The starting design is a nanobody that sits against a helical stretch and a neighbouring strand of its target, a BolA family transcriptional regulator from Gammaproteobacteria. Nothing here is measured in a lab: both the structures and the verdict on each change are computed.

Target: MNEQDLMQRIKEIYPDAEISVAGESCSFEVNVTTPAFADMKSLQRQRSILTLFNQEIASGELHALTIRAKTPDEVAAS

Starting nanobody, numbered sequentially: QVQLQESGGGLVQAGGSLRLSCAASGRTDSLFMMGWFRQAPGKEREFVTAIITIDDSANYADSVKGRFTISRDNAKNTAYLQMNSLKPEDTAVYYCAGWSVDLGRISGFERYWGQGTQVTVSS

The two are predicted to dock like this:
Amino acid sequence: MNEQDLMQRIKEIYPDAEISVAGESCSFEVNVTTPAFADMKSLQRQRSILTLFNQEIASGELHALTIRAKTPDEVAAS
Amino acid sequence: QVQLQESGGGLVQAGGSLRLSCAASGRTDSLFMMGWFRQAPGKEREFVTAIITIDDSANYADSVKGRFTISRDNAKNTAYLQMNSLKPEDTAVYYCAGWSVDLGRISGFERYWGQGTQVTVSS
């Protein structure tokens, strides 16, 4: 798994998202910004992204995925 | 903090069926996946199947496709493994697994194991 694979899978469910990815091998950090999160609690945002990598998580290929999931308004307010 | 408890294991003849259950308790609203692994004597624990809690979509190891079905009851926080057309090669300890969102961990998630339940398929 690489950064492009992560970005592509997230983009498929959140096509308007701004995404940045860091990391390599088995551990990644992603920032995902989209207005689609406005109606979602933080736990729901995390679950929606983690499930995209269910096979890699189950197999142990992916050891860590740290997700920062915010709306544009939440980013601007910080 | 999720606790998993398996039940339903036992001895069954080849060609028979068995249904395993895995009841989850604790912080179950954070679970995003539940599944089953198995470990035969002298072998490493291997993936069998997993189900996604959002939409109940499932993945299966090739060795069990068409014979095993995973399902769950969201109200009971329980996953089920229906095992049909059992073979002696299916003999193993079956472990329930659960994966939860964990915002306090660098990894972003945590995996939990049950205690295991023995399934023995006789010829």

The binder's CDR1 and CDR2 meet the target's helical face from R47 to I57. CDR3 reaches from target L43 across L50 to the strand, where binder S107 pairs backbones with target L65. Each variant is compared with the parent sequence, the most favorable design up to that point.

Q: F32 in CDR1 rests against target R47, L50, T51 and I57, while G108 in CDR3 grazes target L50 and L65. Is the F32N+G108L variant predicted to be a stronger binder?

A: No, far weaker, and no reliable placement emerges. Losing the ring's nonpolar surface, crowding the glycine site, or both could be responsible.

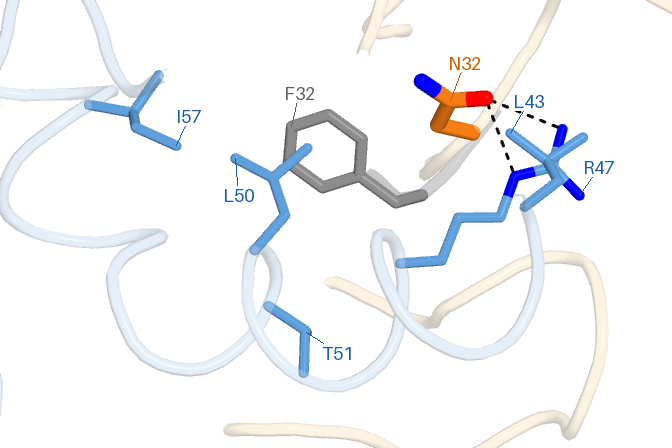
F32N beside target L43, R47, L50, T51 and I57, with the old side chain gray, the new one orange and target residues blue. Each close-up shows one of several predicted models, with close polar atoms joined by dashes; the discussion ignores those that don't recur across predictions.

Q: I52 in CDR2 touches target T51 and N54, and F109 in CDR3 covers target L50, I57, H63 and A64. What happens to predicted binding when these change along with F32, in F32Y+I52G+F109S?

A: It deteriorates. Y32 keeps only target L50 and I57, G52 skims target N54, and S109 makes no lasting contact. Binder N59 also loses its hydrogen bonds. Despite new backbone bonds elsewhere, reduced cover of the nonpolar patch probably costs more.

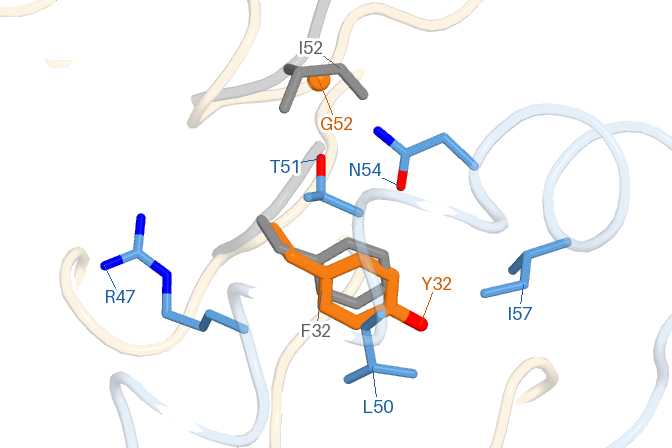
F32Y and I52G with target R47, L50, T51, N54 and I57.

Q: N59 in CDR2 hydrogen-bonds to target N54 and Q55, R111 in CDR3 brushes target A58, and F109 covers the nonpolar patch. How does N59Q+F109Y+R111K compare with the parent sequence in predicted affinity?

A: It falls far short. Q59 touches target Q55 without those bonds, and K111 drifts out of contact. Y109 keeps target L50 and I57 but trades its snug contact with H63 and A64 for hydrogen bonds to the L62 and H63 backbone. Any of these could contribute.

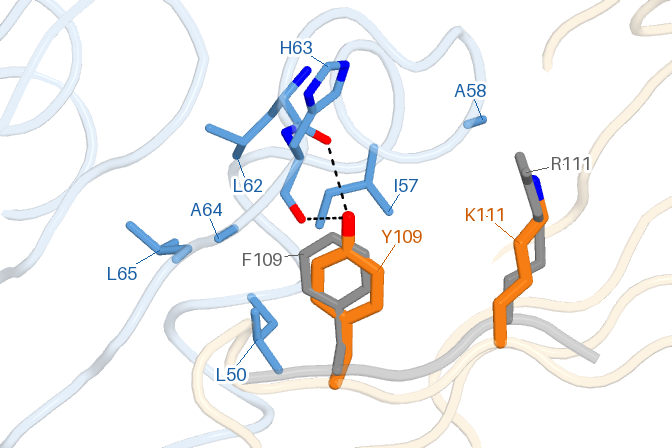
F109Y and R111K with target L50, I57, A58 and L62 through L65.

Q: M33 in CDR1 leans on target N54 and I57. Where does M33L belong in the predictions: stronger binder, weaker binder or no change?

A: Stronger binder, and M33L enters the parent sequence. L33 keeps target N54 but lets go of I57, so added contact is not the explanation. A shorter side chain may simply fit here more easily.

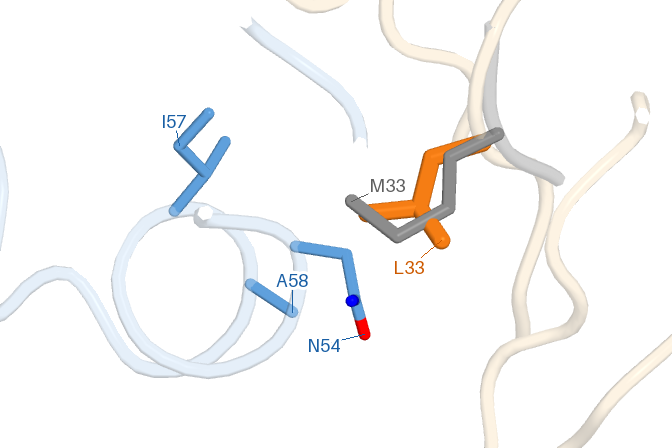
M33L with target N54, I57 and A58.

Q: I106 in CDR3 now only grazes target T66, and F109 lies over target L50, I57, H63 and A64. Is I106P+F109Y predicted to bind more strongly?

A: No, much more weakly. P106 makes a backbone hydrogen bond to target T66, and Y109 bonds to the target's L62 backbone while easing off H63 and A64. Proline may constrain the loop badly, or the hydroxyl may displace the ring.

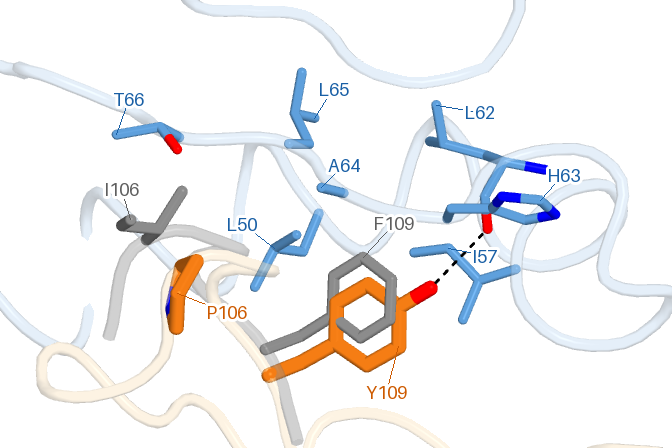
I106P and F109Y with target L50, I57 and L62 through T66.

Q: E110 in CDR3 has no consistent partner on the target. What happens to predicted binding when it changes with that same pair, in I106P+F109Y+E110T?

A: It deteriorates sharply. T110 also stays clear, P106 bonds to target T66, and Y109 bonds to the backbone of target L62 and H63. Removing the charge does not rescue the pair.

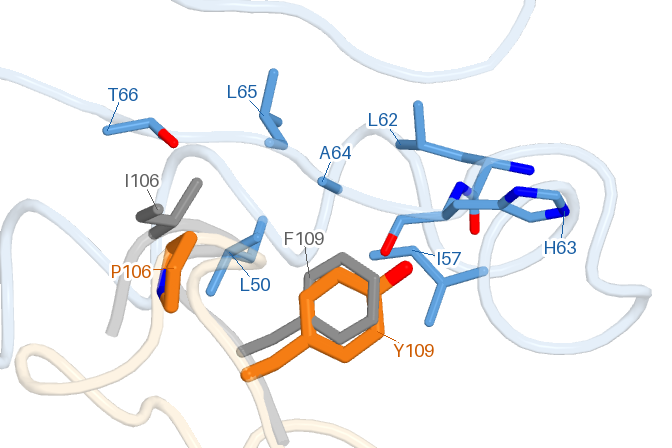
I106P and F109Y, from the variant including E110T, with target L50, I57 and L62 through T66.

Q: Binder I52 still rests on target T51 and N54. How does I52G alone compare with the parent sequence in predicted affinity?

A: It matches closely and is not kept. G52 hardly reaches target N54, but binder L33 gains target I57 and A58, perhaps compensating. The isoleucine looks dispensable, which points the earlier F32Y+I52G+F109S loss toward the aromatic positions.

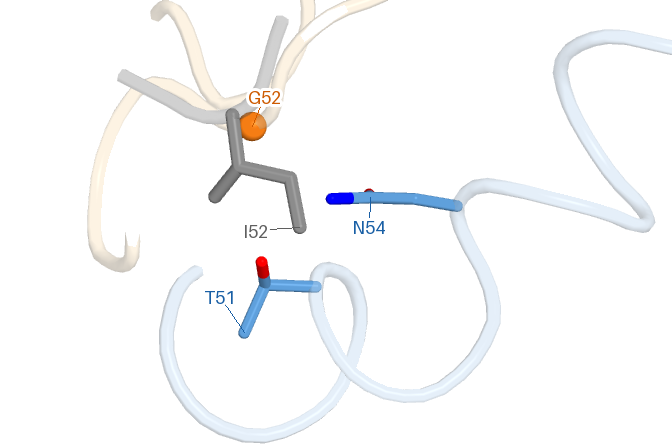
I52G with target T51 and N54.

Q: L31 in CDR1 bonds through its backbone to target R47, and V101 in CDR3 nestles among target L43, Q46, R47 and L50. Is L31N+V101I predicted to be stronger, weaker or unchanged?

A: Much weaker. Both new residues keep the old partners, so the contacts do not explain it. Isoleucine might overfill its site, or asparagine might unsettle CDR1.

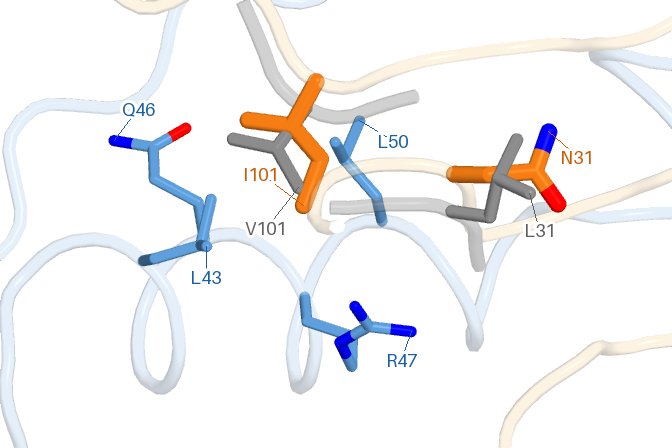
L31N and V101I with target L43, Q46, R47 and L50.

Q: Binder N59 hydrogen-bonds to target N54 and Q55. Is the N59T variant predicted to be a stronger binder?

A: No, it binds about as well in the model, and the parent sequence stays. T59 touches target Q55 without either bond. These bonds apparently add little, perhaps because water satisfies the same groups.

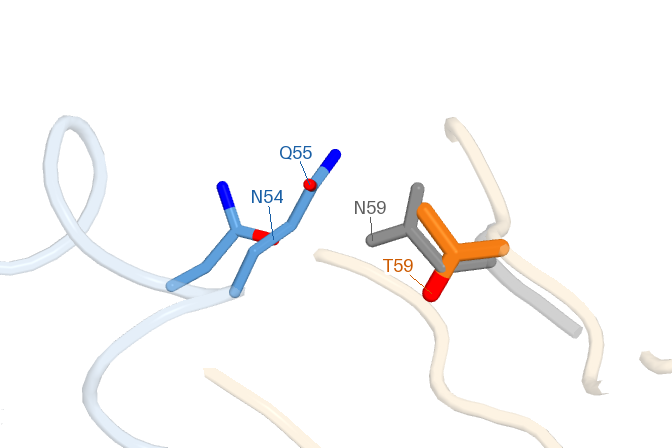
N59T with target N54 and Q55.

Q: T53 in CDR2 hydrogen-bonds to target R47, while I106 and F109 lie by the target's strand. What happens to predicted binding with T53V+I106P+F109Y?

A: It drops steeply. V53 has no hydroxyl and only brushes target R47, while P106 and Y109 again bond to target T66 and the L62 and H63 backbone. That pair already fares badly, so the cost of T53V is unknown.

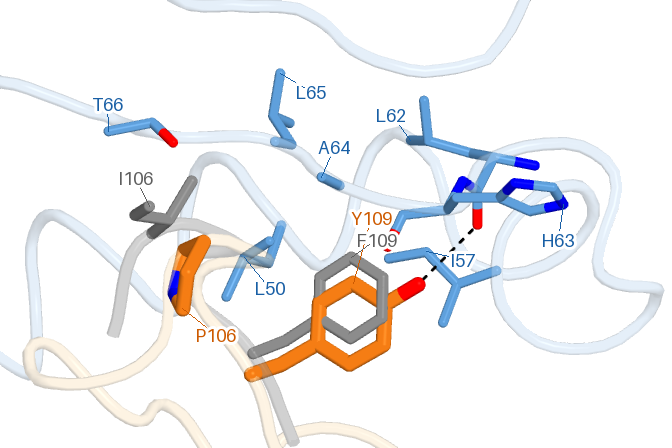
I106P and F109Y, from the variant including T53V, with target L50, I57 and L62 through T66.

Q: S100, R105 and E110 in CDR3 all lack persistent contact with the target. How does S100A+R105S+E110T compare with the parent sequence in predicted affinity?

A: It outperforms it, and all three substitutions are carried forward. The new residues also stay off the target, so contacts offer no explanation. The loop may hold its binding shape more readily, though no single substitution can be credited.

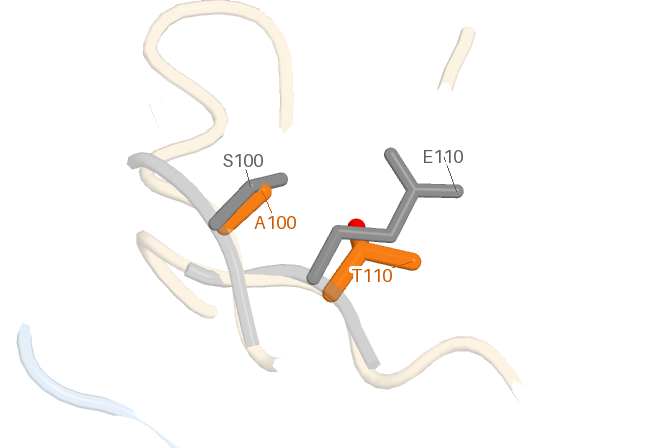
S100A and E110T, with no target residue near enough to draw.

Q: Binder L33 touches target N54, and binder I52 touches target T51 and N54. Which predicted bin takes L33G+I52S: stronger, weaker or no change?

A: Stronger, and both join the parent sequence. G33 only skims target N54, but S52 hydrogen-bonds to target T51, and the backbone of binder F32 now bonds to target T51 and N54. Bonds from binder N59 to target N54 and from binder I106 to target T66 disappear. Together, the smaller residues probably let CDR1 settle closer to the helix.

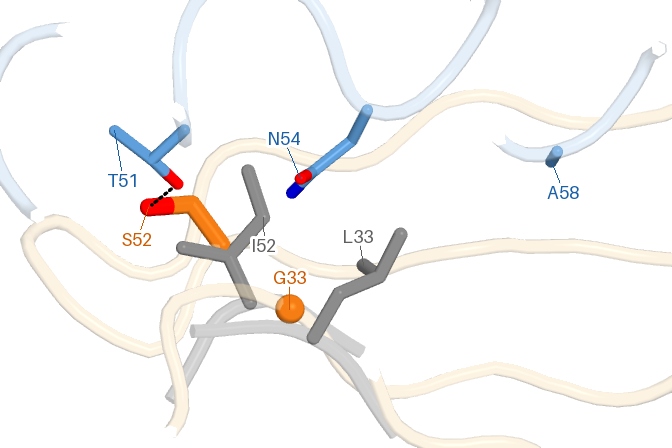
L33G and I52S with target T51, N54 and A58.

Q: D29 in CDR1 now makes a backbone hydrogen bond to target R47. Is D29R predicted to be a stronger binder?

A: No, it is about equal and is not adopted. R29 keeps the same bond. Because the backbone makes that link, even reversing the side chain's charge seems to matter little.

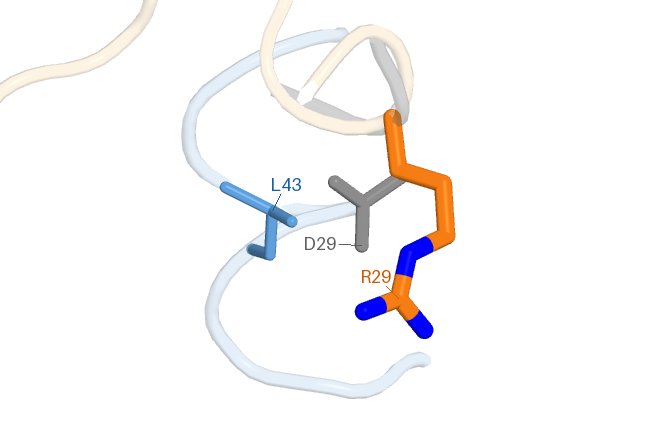
D29R with target L43.

Q: F32 holds the target's helix by ring and backbone, G108 grazes target L50 and L65, and F109 covers target I57, H63 and A64. What happens to predicted binding with F32V+G108N+F109M?

A: It deteriorates greatly. V32 loses target I57 and the backbone bonds, M109 keeps only target I57, and N108 makes just glancing contacts. Binder S107 also unpairs from target L65. Smaller replacements for both rings, with added bulk at the glycine, plausibly loosen helix and strand contacts together.

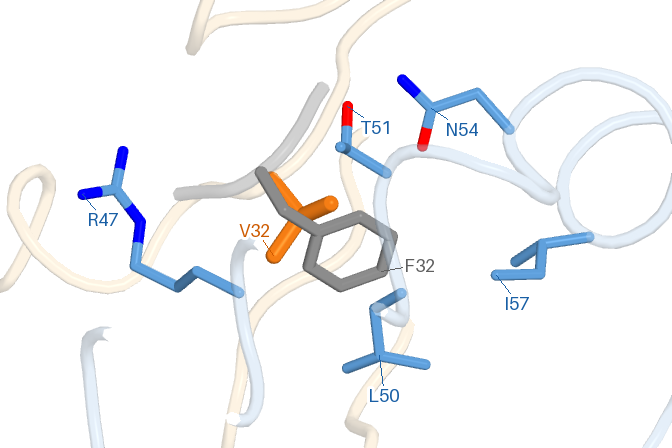
F32V with target R47, L50, T51, N54 and I57.

Q: Beside F32 on the target's helix, G33 skims target N54, while L103 in CDR3 touches target Q46. How does F32L+G33R+L103F compare with the parent sequence in predicted affinity?

A: It falls far below, with no trustworthy arrangement to inspect. Leucine may not replace the ring, and arginine may fill the space that lets CDR1 approach. The share due to L103F is unknown.

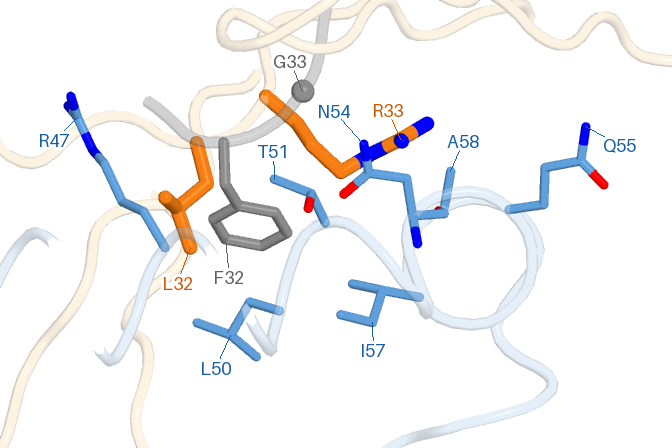
F32L and G33R with target R47, L50, T51, N54, Q55, I57 and A58.

Q: F32 spans target R47, L50, T51 and I57, I106 brushes target A64 and T66, and G108 brushes target L50 and L65. Is F32E+I106R+G108Y predicted to be stronger, weaker or unchanged?

A: Far weaker, and the binder shifts position. E32 forms a salt bridge with target R47, R106 bonds to target T66, and both R106 and Y108 touch target A64. However, binder D29 and L31 release target R47, and binder S52 releases target T51. The new polar links seem a poor exchange for the ring and those bonds.

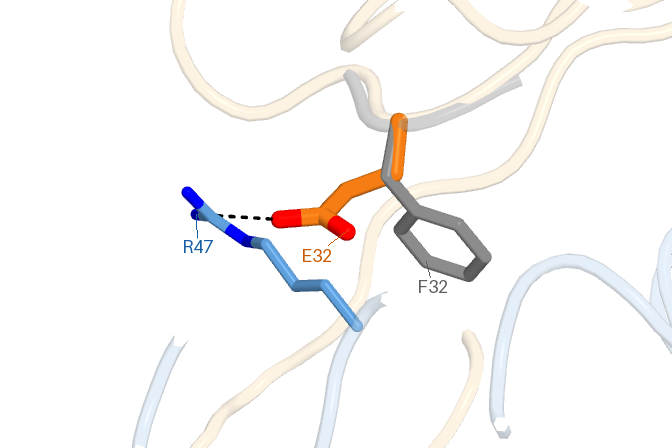
F32E with target R47, the old binder overlaid on the new pose.

The best design overall carries M33G+I52S+S100A+R105S+E110T. It is predicted to bind far better than the start, with a confidently modelled interface.

Final nanobody: QVQLQESGGGLVQAGGSLRLSCAASGRTDSLFGMGWFRQAPGKEREFVTAISTIDDSANYADSVKGRFTISRDNAKNTAYLQMNSLKPEDTAVYYCAGWAVDLGSISGFTRYWGQGTQVTVSS

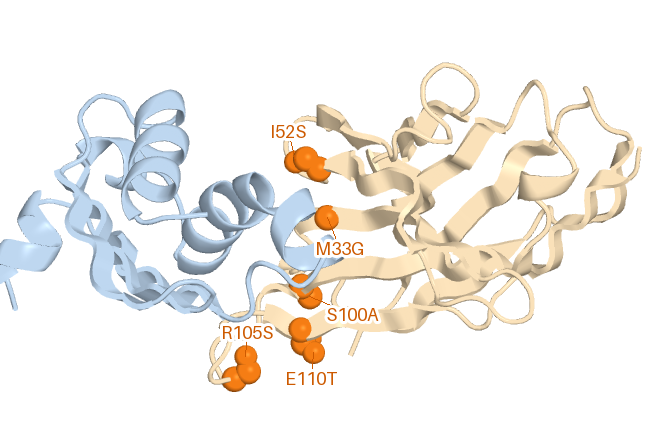
The final complex, with the target pale blue, the binder pale orange and side chains that differ from the start as orange spheres.

The predictions favor phenylalanine at binder position 32, over target R47, L50, T51 and I57, and at 109, over target I57, H63 and A64. Every variant replacing either ring fares worse, though always alongside other substitutions. Binder W99, V101 and I54 supply further nonpolar contact, T53 and the CDR1 backbone bond to target R47, and S107 pairs with target L65.

They also favor small residues at binder positions 33 and 52, glycine and serine together, and the combination of A100, S105 and T110 away from the interface. Positions 29 and 59 tolerate the swaps tested alone. They disfavor variants with a side chain at binder position 108, the I106P+F109Y pair and L31N+V101I. For this target, a close fit to the helix with both rings in place is predicted to matter more than extra hydrogen bonds or a salt bridge.